A minibinder against a DUF1488 family protein

A helical tyrosine stands out in the binding site of this target, a DUF1488 family protein from Alcaligenaceae. It offers a ring for packing and a hydroxyl for hydrogen bonding, on a surface that also carries glutamates and a nonpolar patch of leucine and proline. All structures and effects on binding described here come from computation, not from measurement.

The target sequence: MGVDESVKYQISPARIIFSFHTAENQKVIAQVSLYALERLVGRELRNADMCLEAYVLHKEAIHSVVLDRRGTSDSELITVTLPDVLKIKLTANEASLDAS

The starting binder, of 79 residues: SLSDFEIVLLKVYILSPTKFRVIAYDKNGNKIYDPRRVLDKEEVKDLVEEIAKALGLEVEFIPDPKYPNILNINFKPKQ

The two are predicted to dock like this:
């Protein structure tokens, strides 16, 4: 079972690059921007360690956005953006209101 | 598919040629992103590009009519 999840902080632009495996055991590589992470935690992120902690804390939500945007195509690198995470809060509220 | 938390305005406060603060607002004037830290020019550029690309919006740069150290960046639908 050579399954690896990785996480790495990069600059220019500041972001977290990460990988995970889908339920179909396909490896996915994606990114989340500093600005998205700051919005998720609600505070400034001043260094790599804080960004990594923010990623770990919100990992499930971030992976969910990647999976939703990925669809059946795997040809494009997905970056979870500030607008994406603003939509996460709306989607969660609507799921709560619309359980059908 | 657009949400109520759509960014329409980014106010850029010019502290120096290399130091900026930013606040993003929705259409109702609510702050929806305020990192409370100083950004450099590349970070501001990266943020503007991220918002415009993700939302498919055009960018309009409007110097603030009252305060010369404030740049208002409007995100608006493409024609």
């Amino acid at each position: 079972m050579g399954v690896d999840e990785s996480v790495k902080y990069q600059i220019s632009p500041a972001r977290i690059i990460f990988s995970f495996h889908t339920a179909e055991n396909q490896k996915v590589i994606a990114q989340v921007s500093l600005y998205a992470l700051e919005r998720l935690v609600g505070r400034e992120l001043r260094n790599a360690d804080m960004c990594l902690e923010a990623y770990v804390l919100h990992k499930e939500a971030i992976h969910s956005v990647v999976l939703d945007r990925r669809g059946t195509s795997d040809s494009e690198l997905i970056t979870v953006t500030l607008p994406d995470v603003l939509k996460i809060k709306l989607t969660a509220n609507e799921a709560s209101l619309d359980a059908s | 598919s657009l949400s109520d938390f759509e960014i329409v305005l980014l106010k850029v406060y010019i502290l120096s040629p290399t130091k900026f603060r930013v606040i993003a607002y929705d259409k109702n004037g609510n702050k929806i992103y305020d990192p409370r830290r100083v950004l450099d020019k590349e970070e501001v550029k990266d943020l503007v590009e991220e918002i415009a690309k993700a939302l498919g919006l055009e960018v309009e740069f409007i110097p603030d009519p009252k305060y010369p150290n404030i740049l208002n960046i409007n995100f608006k639908p493409k024609q």

The tyrosine is target Y35, and the binder meets it with Y33 from a loop and with E43 and L47 from its first helix. Binder I7, I32, A54 and L55 cover the target's nonpolar patch of L82, P83 and L86. Each variant makes one mutation in the working design, the best binder so far, and is compared with it.

R36K changes a binder loop arginine that only grazes target E44. Predicted affinity is essentially unchanged. The lysine grazes E44 too, suggesting that the form of the positive charge matters little here, and the mutation is not kept.

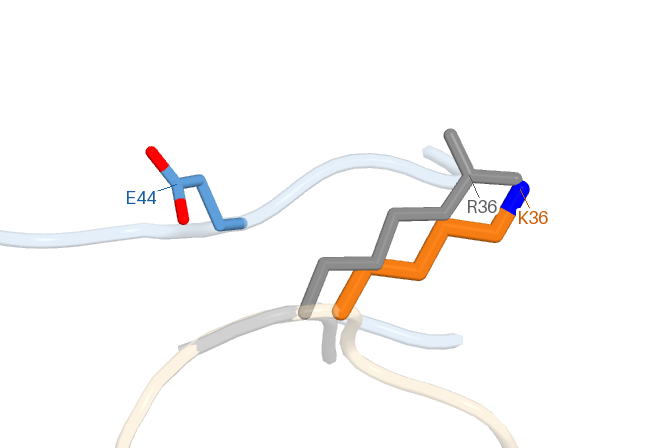
R36K beside target E44, with the old side chain in gray, the new one in orange and target residues in blue. The close-ups each come from a single predicted structure, whose polar contacts are dashed; the discussion ignores those that don't recur across predictions.

E50F replaces a glutamate in the binder's first helix that hydrogen-bonds to target S33 and the backbone of L82 while resting against T81. The variant is far inferior by the score. It cannot be placed on the target with confidence, plausibly because a bulky ring cannot accept the hydrogen bonds that the carboxylate does. E50 stays.

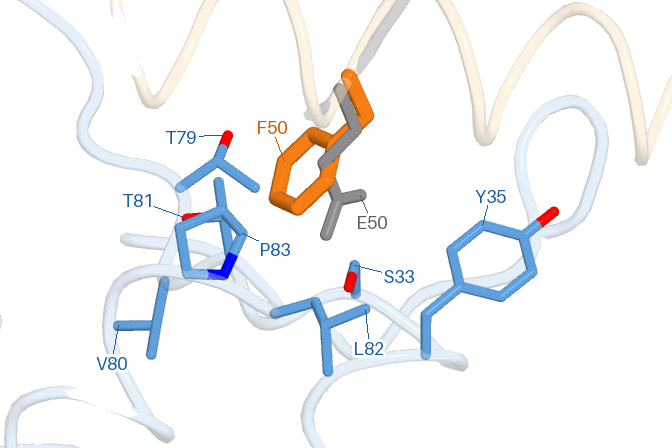
E50F laid onto the earlier design's pose, near target S33, Y35, T81, L82 and P83.

In the same helix, L47I alters a leucine that lies against target Y35. This mutation is expected to reduce affinity and is dropped. Isoleucine still meets Y35, but the backbone hydrogen bond from binder E43 to that tyrosine is lost. Branching nearer the main chain may shift how the helix sits against the ring.

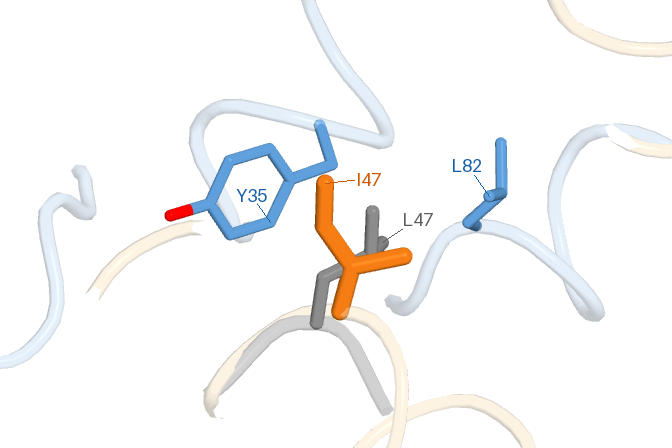
L47I with target Y35 and L82.

Binder R37, in a loop, lies along target E38 and E44 and forms a salt bridge with E38. With R37I, affinity is expected to fall sharply, so the arginine remains. Isoleucine touches the same glutamates but cannot pair with their charge, which points to the salt bridge as the valuable part of the contact.

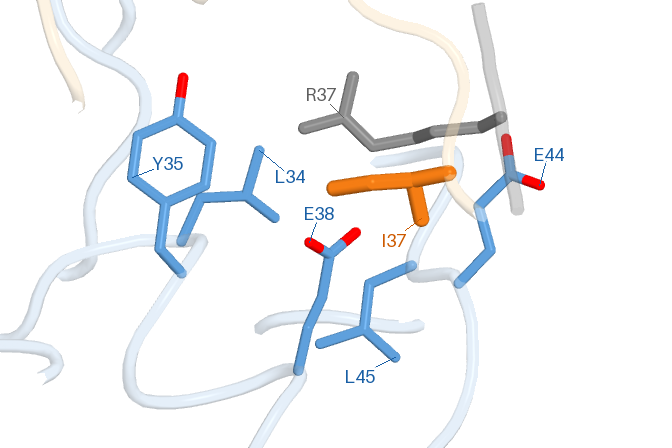
R37I among target L34, Y35, E38, E44 and L45.

E50S puts a small polar residue in place of the binder glutamate that engages target S33, T81 and L82. By the score, the result is much inferior to the working design and is set aside. No reliable binding arrangement emerges. Serine can form hydrogen bonds, but it probably lacks the reach or the charge needed here.

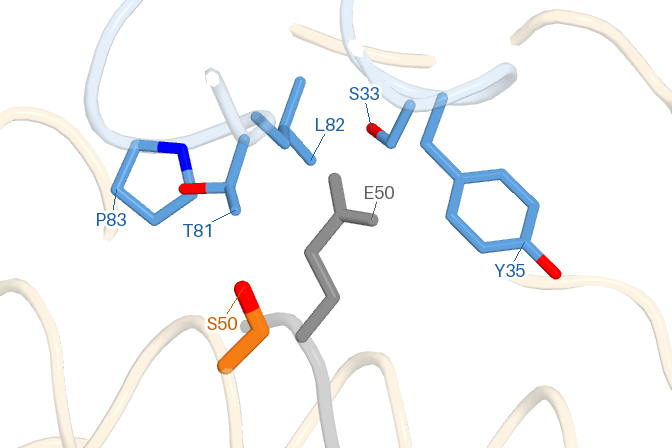
E50S with target S33, Y35, T81, L82 and P83.

R36N removes the charge from the binder arginine at the fringe of target E44. The score hardly moves, and R36 is retained. Asparagine makes similarly faint contact, so this position, unlike its neighbor R37, appears to gain little from being positive.

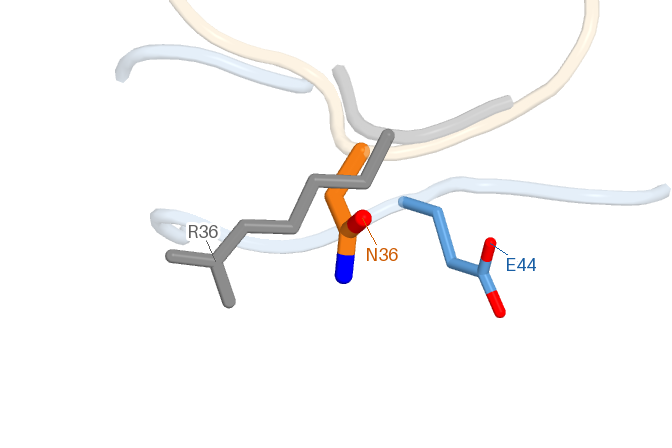
R36N next to target E44.

E50A trims the binder glutamate to a methyl group, removing the carboxylate that bonds to target S33 and the L82 backbone. A large reduction in affinity is expected, and the working design stands. The binder's placement is again uncertain. Since aromatic, small polar and small nonpolar replacements all fare badly, loss of the glutamate's own interactions is a likelier cause than crowding alone.

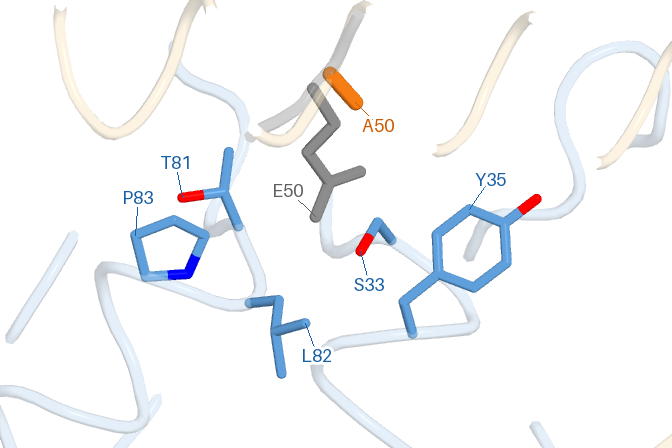
E50A laid onto the earlier design's pose, with target S33, Y35, T81, L82 and P83.

Y33M exchanges a binder loop tyrosine that nestles against target Y35 and L82 and hydrogen-bonds to E38. The score marks it as greatly inferior, and Y33 is kept. The variant has no dependable pose. Methionine is hydrophobic but offers neither a flat ring nor a hydroxyl, and either loss could be responsible.

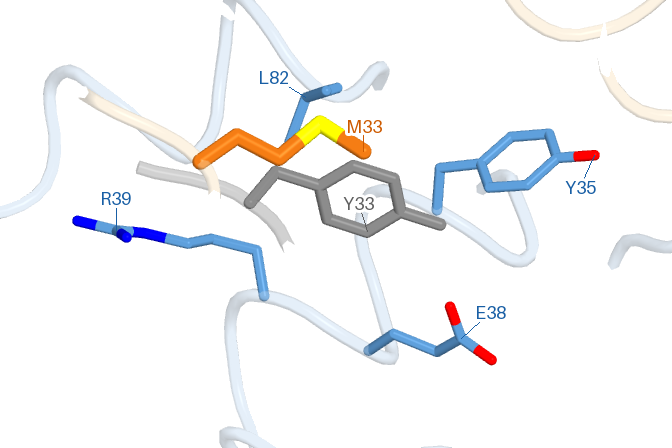
Y33M amid target Y35, E38, R39 and L82.

Near the binder's amino terminus, L2E replaces a leucine that has no lasting contact with the target. The mutation is expected to enhance affinity, and this variant becomes the working design. The glutamate finds no steady partner either, so its contacts do not explain the gain. A charged residue may simply suit an exposed position better.

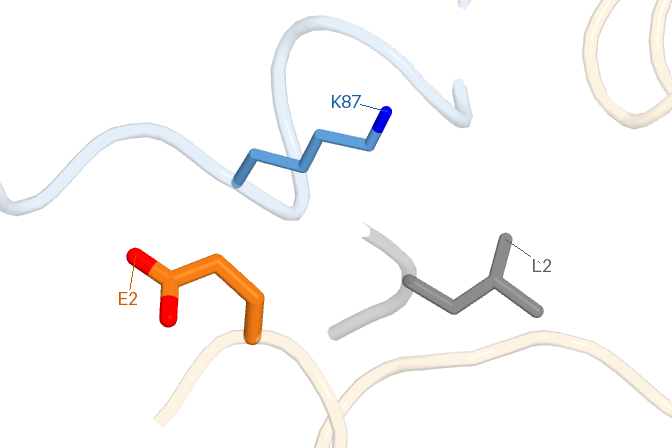
L2E with target K87, the old binder laid onto the new pose.

D46N neutralizes an aspartate in the binder's first helix. In the working design, this residue touches target P13 and Y35, hydrogen-bonds to Y35 and forms a salt bridge with R15. The variant proves far inferior by the score and is discarded. Asparagine only brushes P13 and Y35, suggesting that the charge holds these interactions together in this setting.

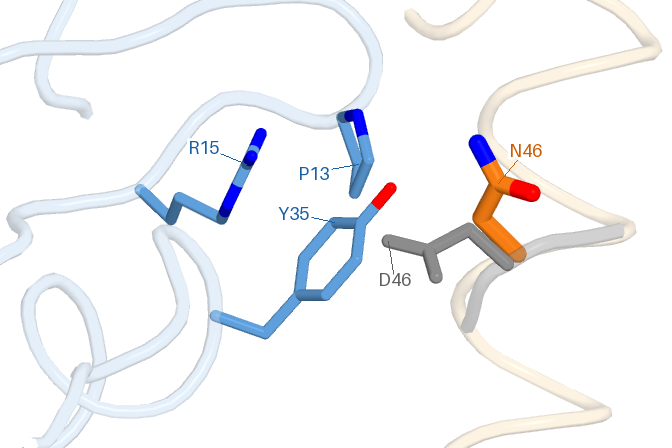
D46N with target P13, R15 and Y35.

L39M gives a longer, more flexible side chain to a binder loop position that scarcely reaches target Y35. No appreciable change in affinity is expected. Methionine does settle against the ring, but the closer contact apparently adds little, and L39 stays.

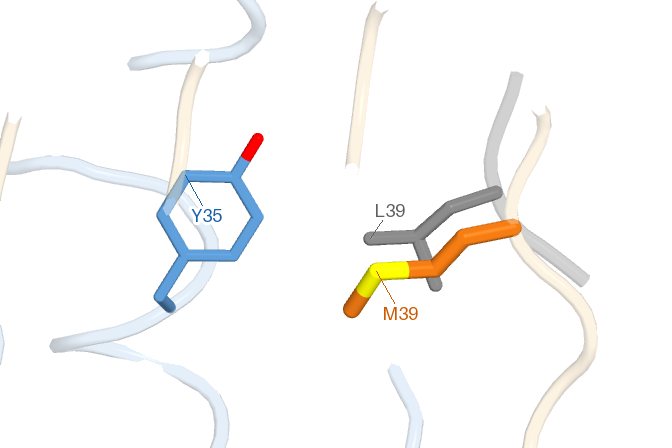
L39M beside target Y35.

F5Y adds a hydroxyl to a binder loop phenylalanine that leans on target L86. The two designs are about level by the score, so F5 remains. Tyrosine preserves the contact, presumably through the ring that both residues share.

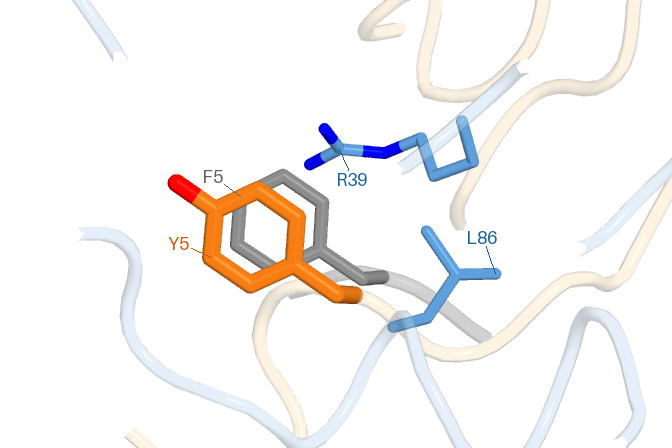
F5Y with target R39 and L86.

I32L rearranges the branching of a binder loop residue that sits against target L86 and makes a backbone hydrogen bond to R39. Superior by the score, the mutation joins L2E in the working design. Leucine keeps the same interactions, which leaves the gain without an evident cause, though its shape may fit L86 or the loop more comfortably.

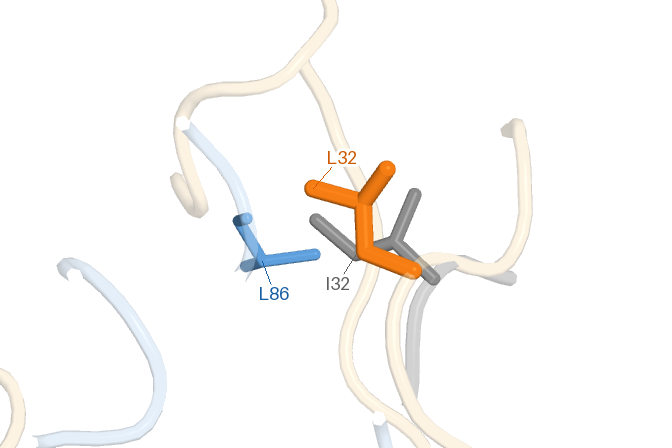
I32L beside target L86.

I7P introduces proline at a binder loop position where isoleucine covers target L82 and L86. It is expected to reduce affinity greatly and is not carried forward. Proline makes no sustained contact, and the interface shifts. Binder P35 now meets target E38 and E44, and binder I51 meets P83, but binder R37 loses its packing against E38 and binder D46 lets go of Y35. The lost nonpolar contact, the constrained backbone or both may be to blame.

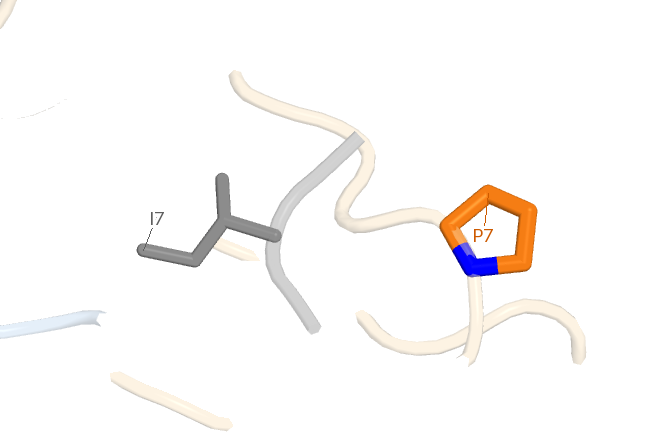
I7P, the old binder laid onto the new pose, with no target residue near enough to draw.

D46N is now made in the working design that includes I32L. Here the aspartate touches target P13 and Y35 and hydrogen-bonds to Y35, but has no salt bridge with R15. Predicted affinity is about the same, and D46 is retained. Asparagine keeps only the P13 contact. The contrast with the earlier D46N variant suggests that the charge matters mainly when it is paired with R15.

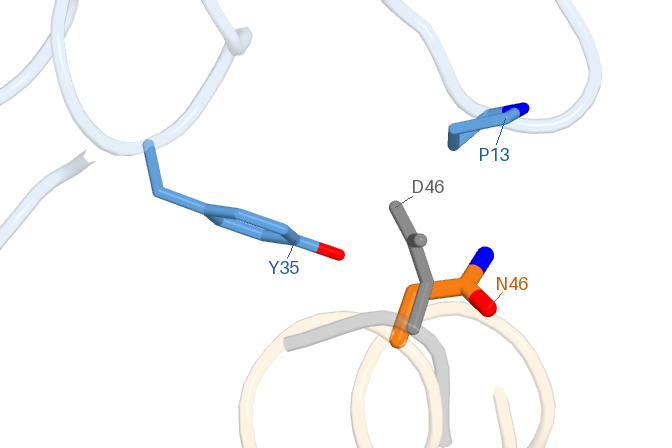
D46N with target P13 and Y35.

F5Y is also made in this background, where the binder phenylalanine only skims target L86. The variant is neither clearly superior nor inferior by the score and is not adopted. Tyrosine touches L86 just as lightly, consistent with a peripheral position that accepts either ring.

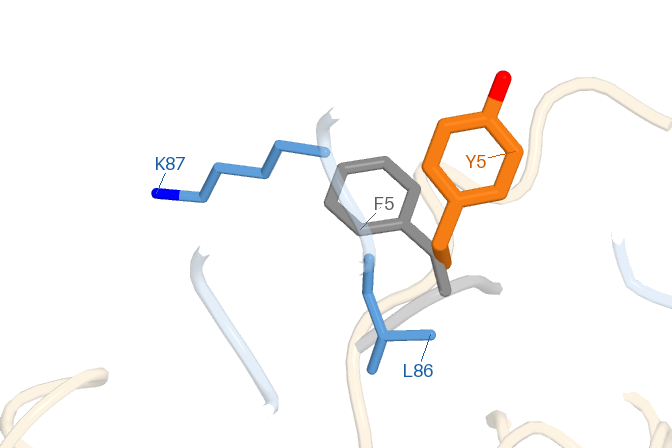
F5Y near target L86 and K87.

The best design overall carries L2E and I32L. It is superior to the starting binder by the score, and its interface is predicted with confidence.

Its sequence: SESDFEIVLLKVYILSPTKFRVIAYDKNGNKLYDPRRVLDKEEVKDLVEEIAKALGLEVEFIPDPKYPNILNINFKPKQ

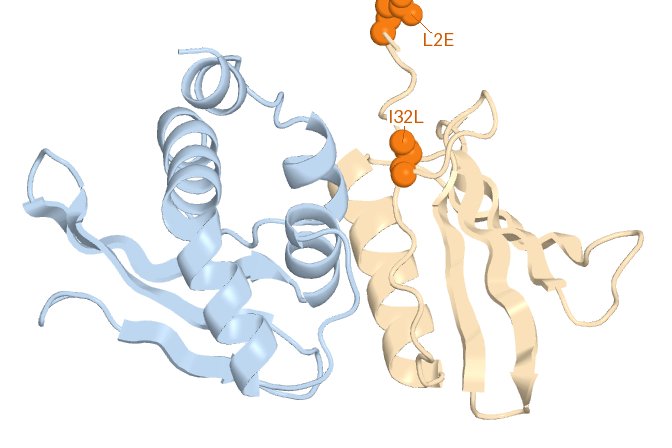
The whole final complex, with the target in pale blue, the binder in pale orange and the side chains from L2E and I32L as orange spheres.

The predictions favor a binder that combines specific polar anchors with well-fitted nonpolar contacts. They call for glutamate at binder position 50 to reach target S33 and the L82 backbone, arginine at 37 to pair with target E38, and tyrosine at 33 to span target Y35, L82 and E38. Against target Y35, leucine is preferred to isoleucine at 47, and aspartate is the safer choice at 46, especially where target R15 is within reach. The target's nonpolar patch is best served by isoleucine at 7 and leucine at 32, with binder A54 and L55 providing contacts to P83 whose importance is untested. Outside the interface, glutamate is favored over leucine at 2.

The predictions disfavor shortening E50 or making it aromatic, trading the charge of R37 for plain packing, replacing Y33 with a flexible chain, and placing proline at 7. Binder positions 5, 36 and 39 tolerate the mutations tried but gain nothing clear from them.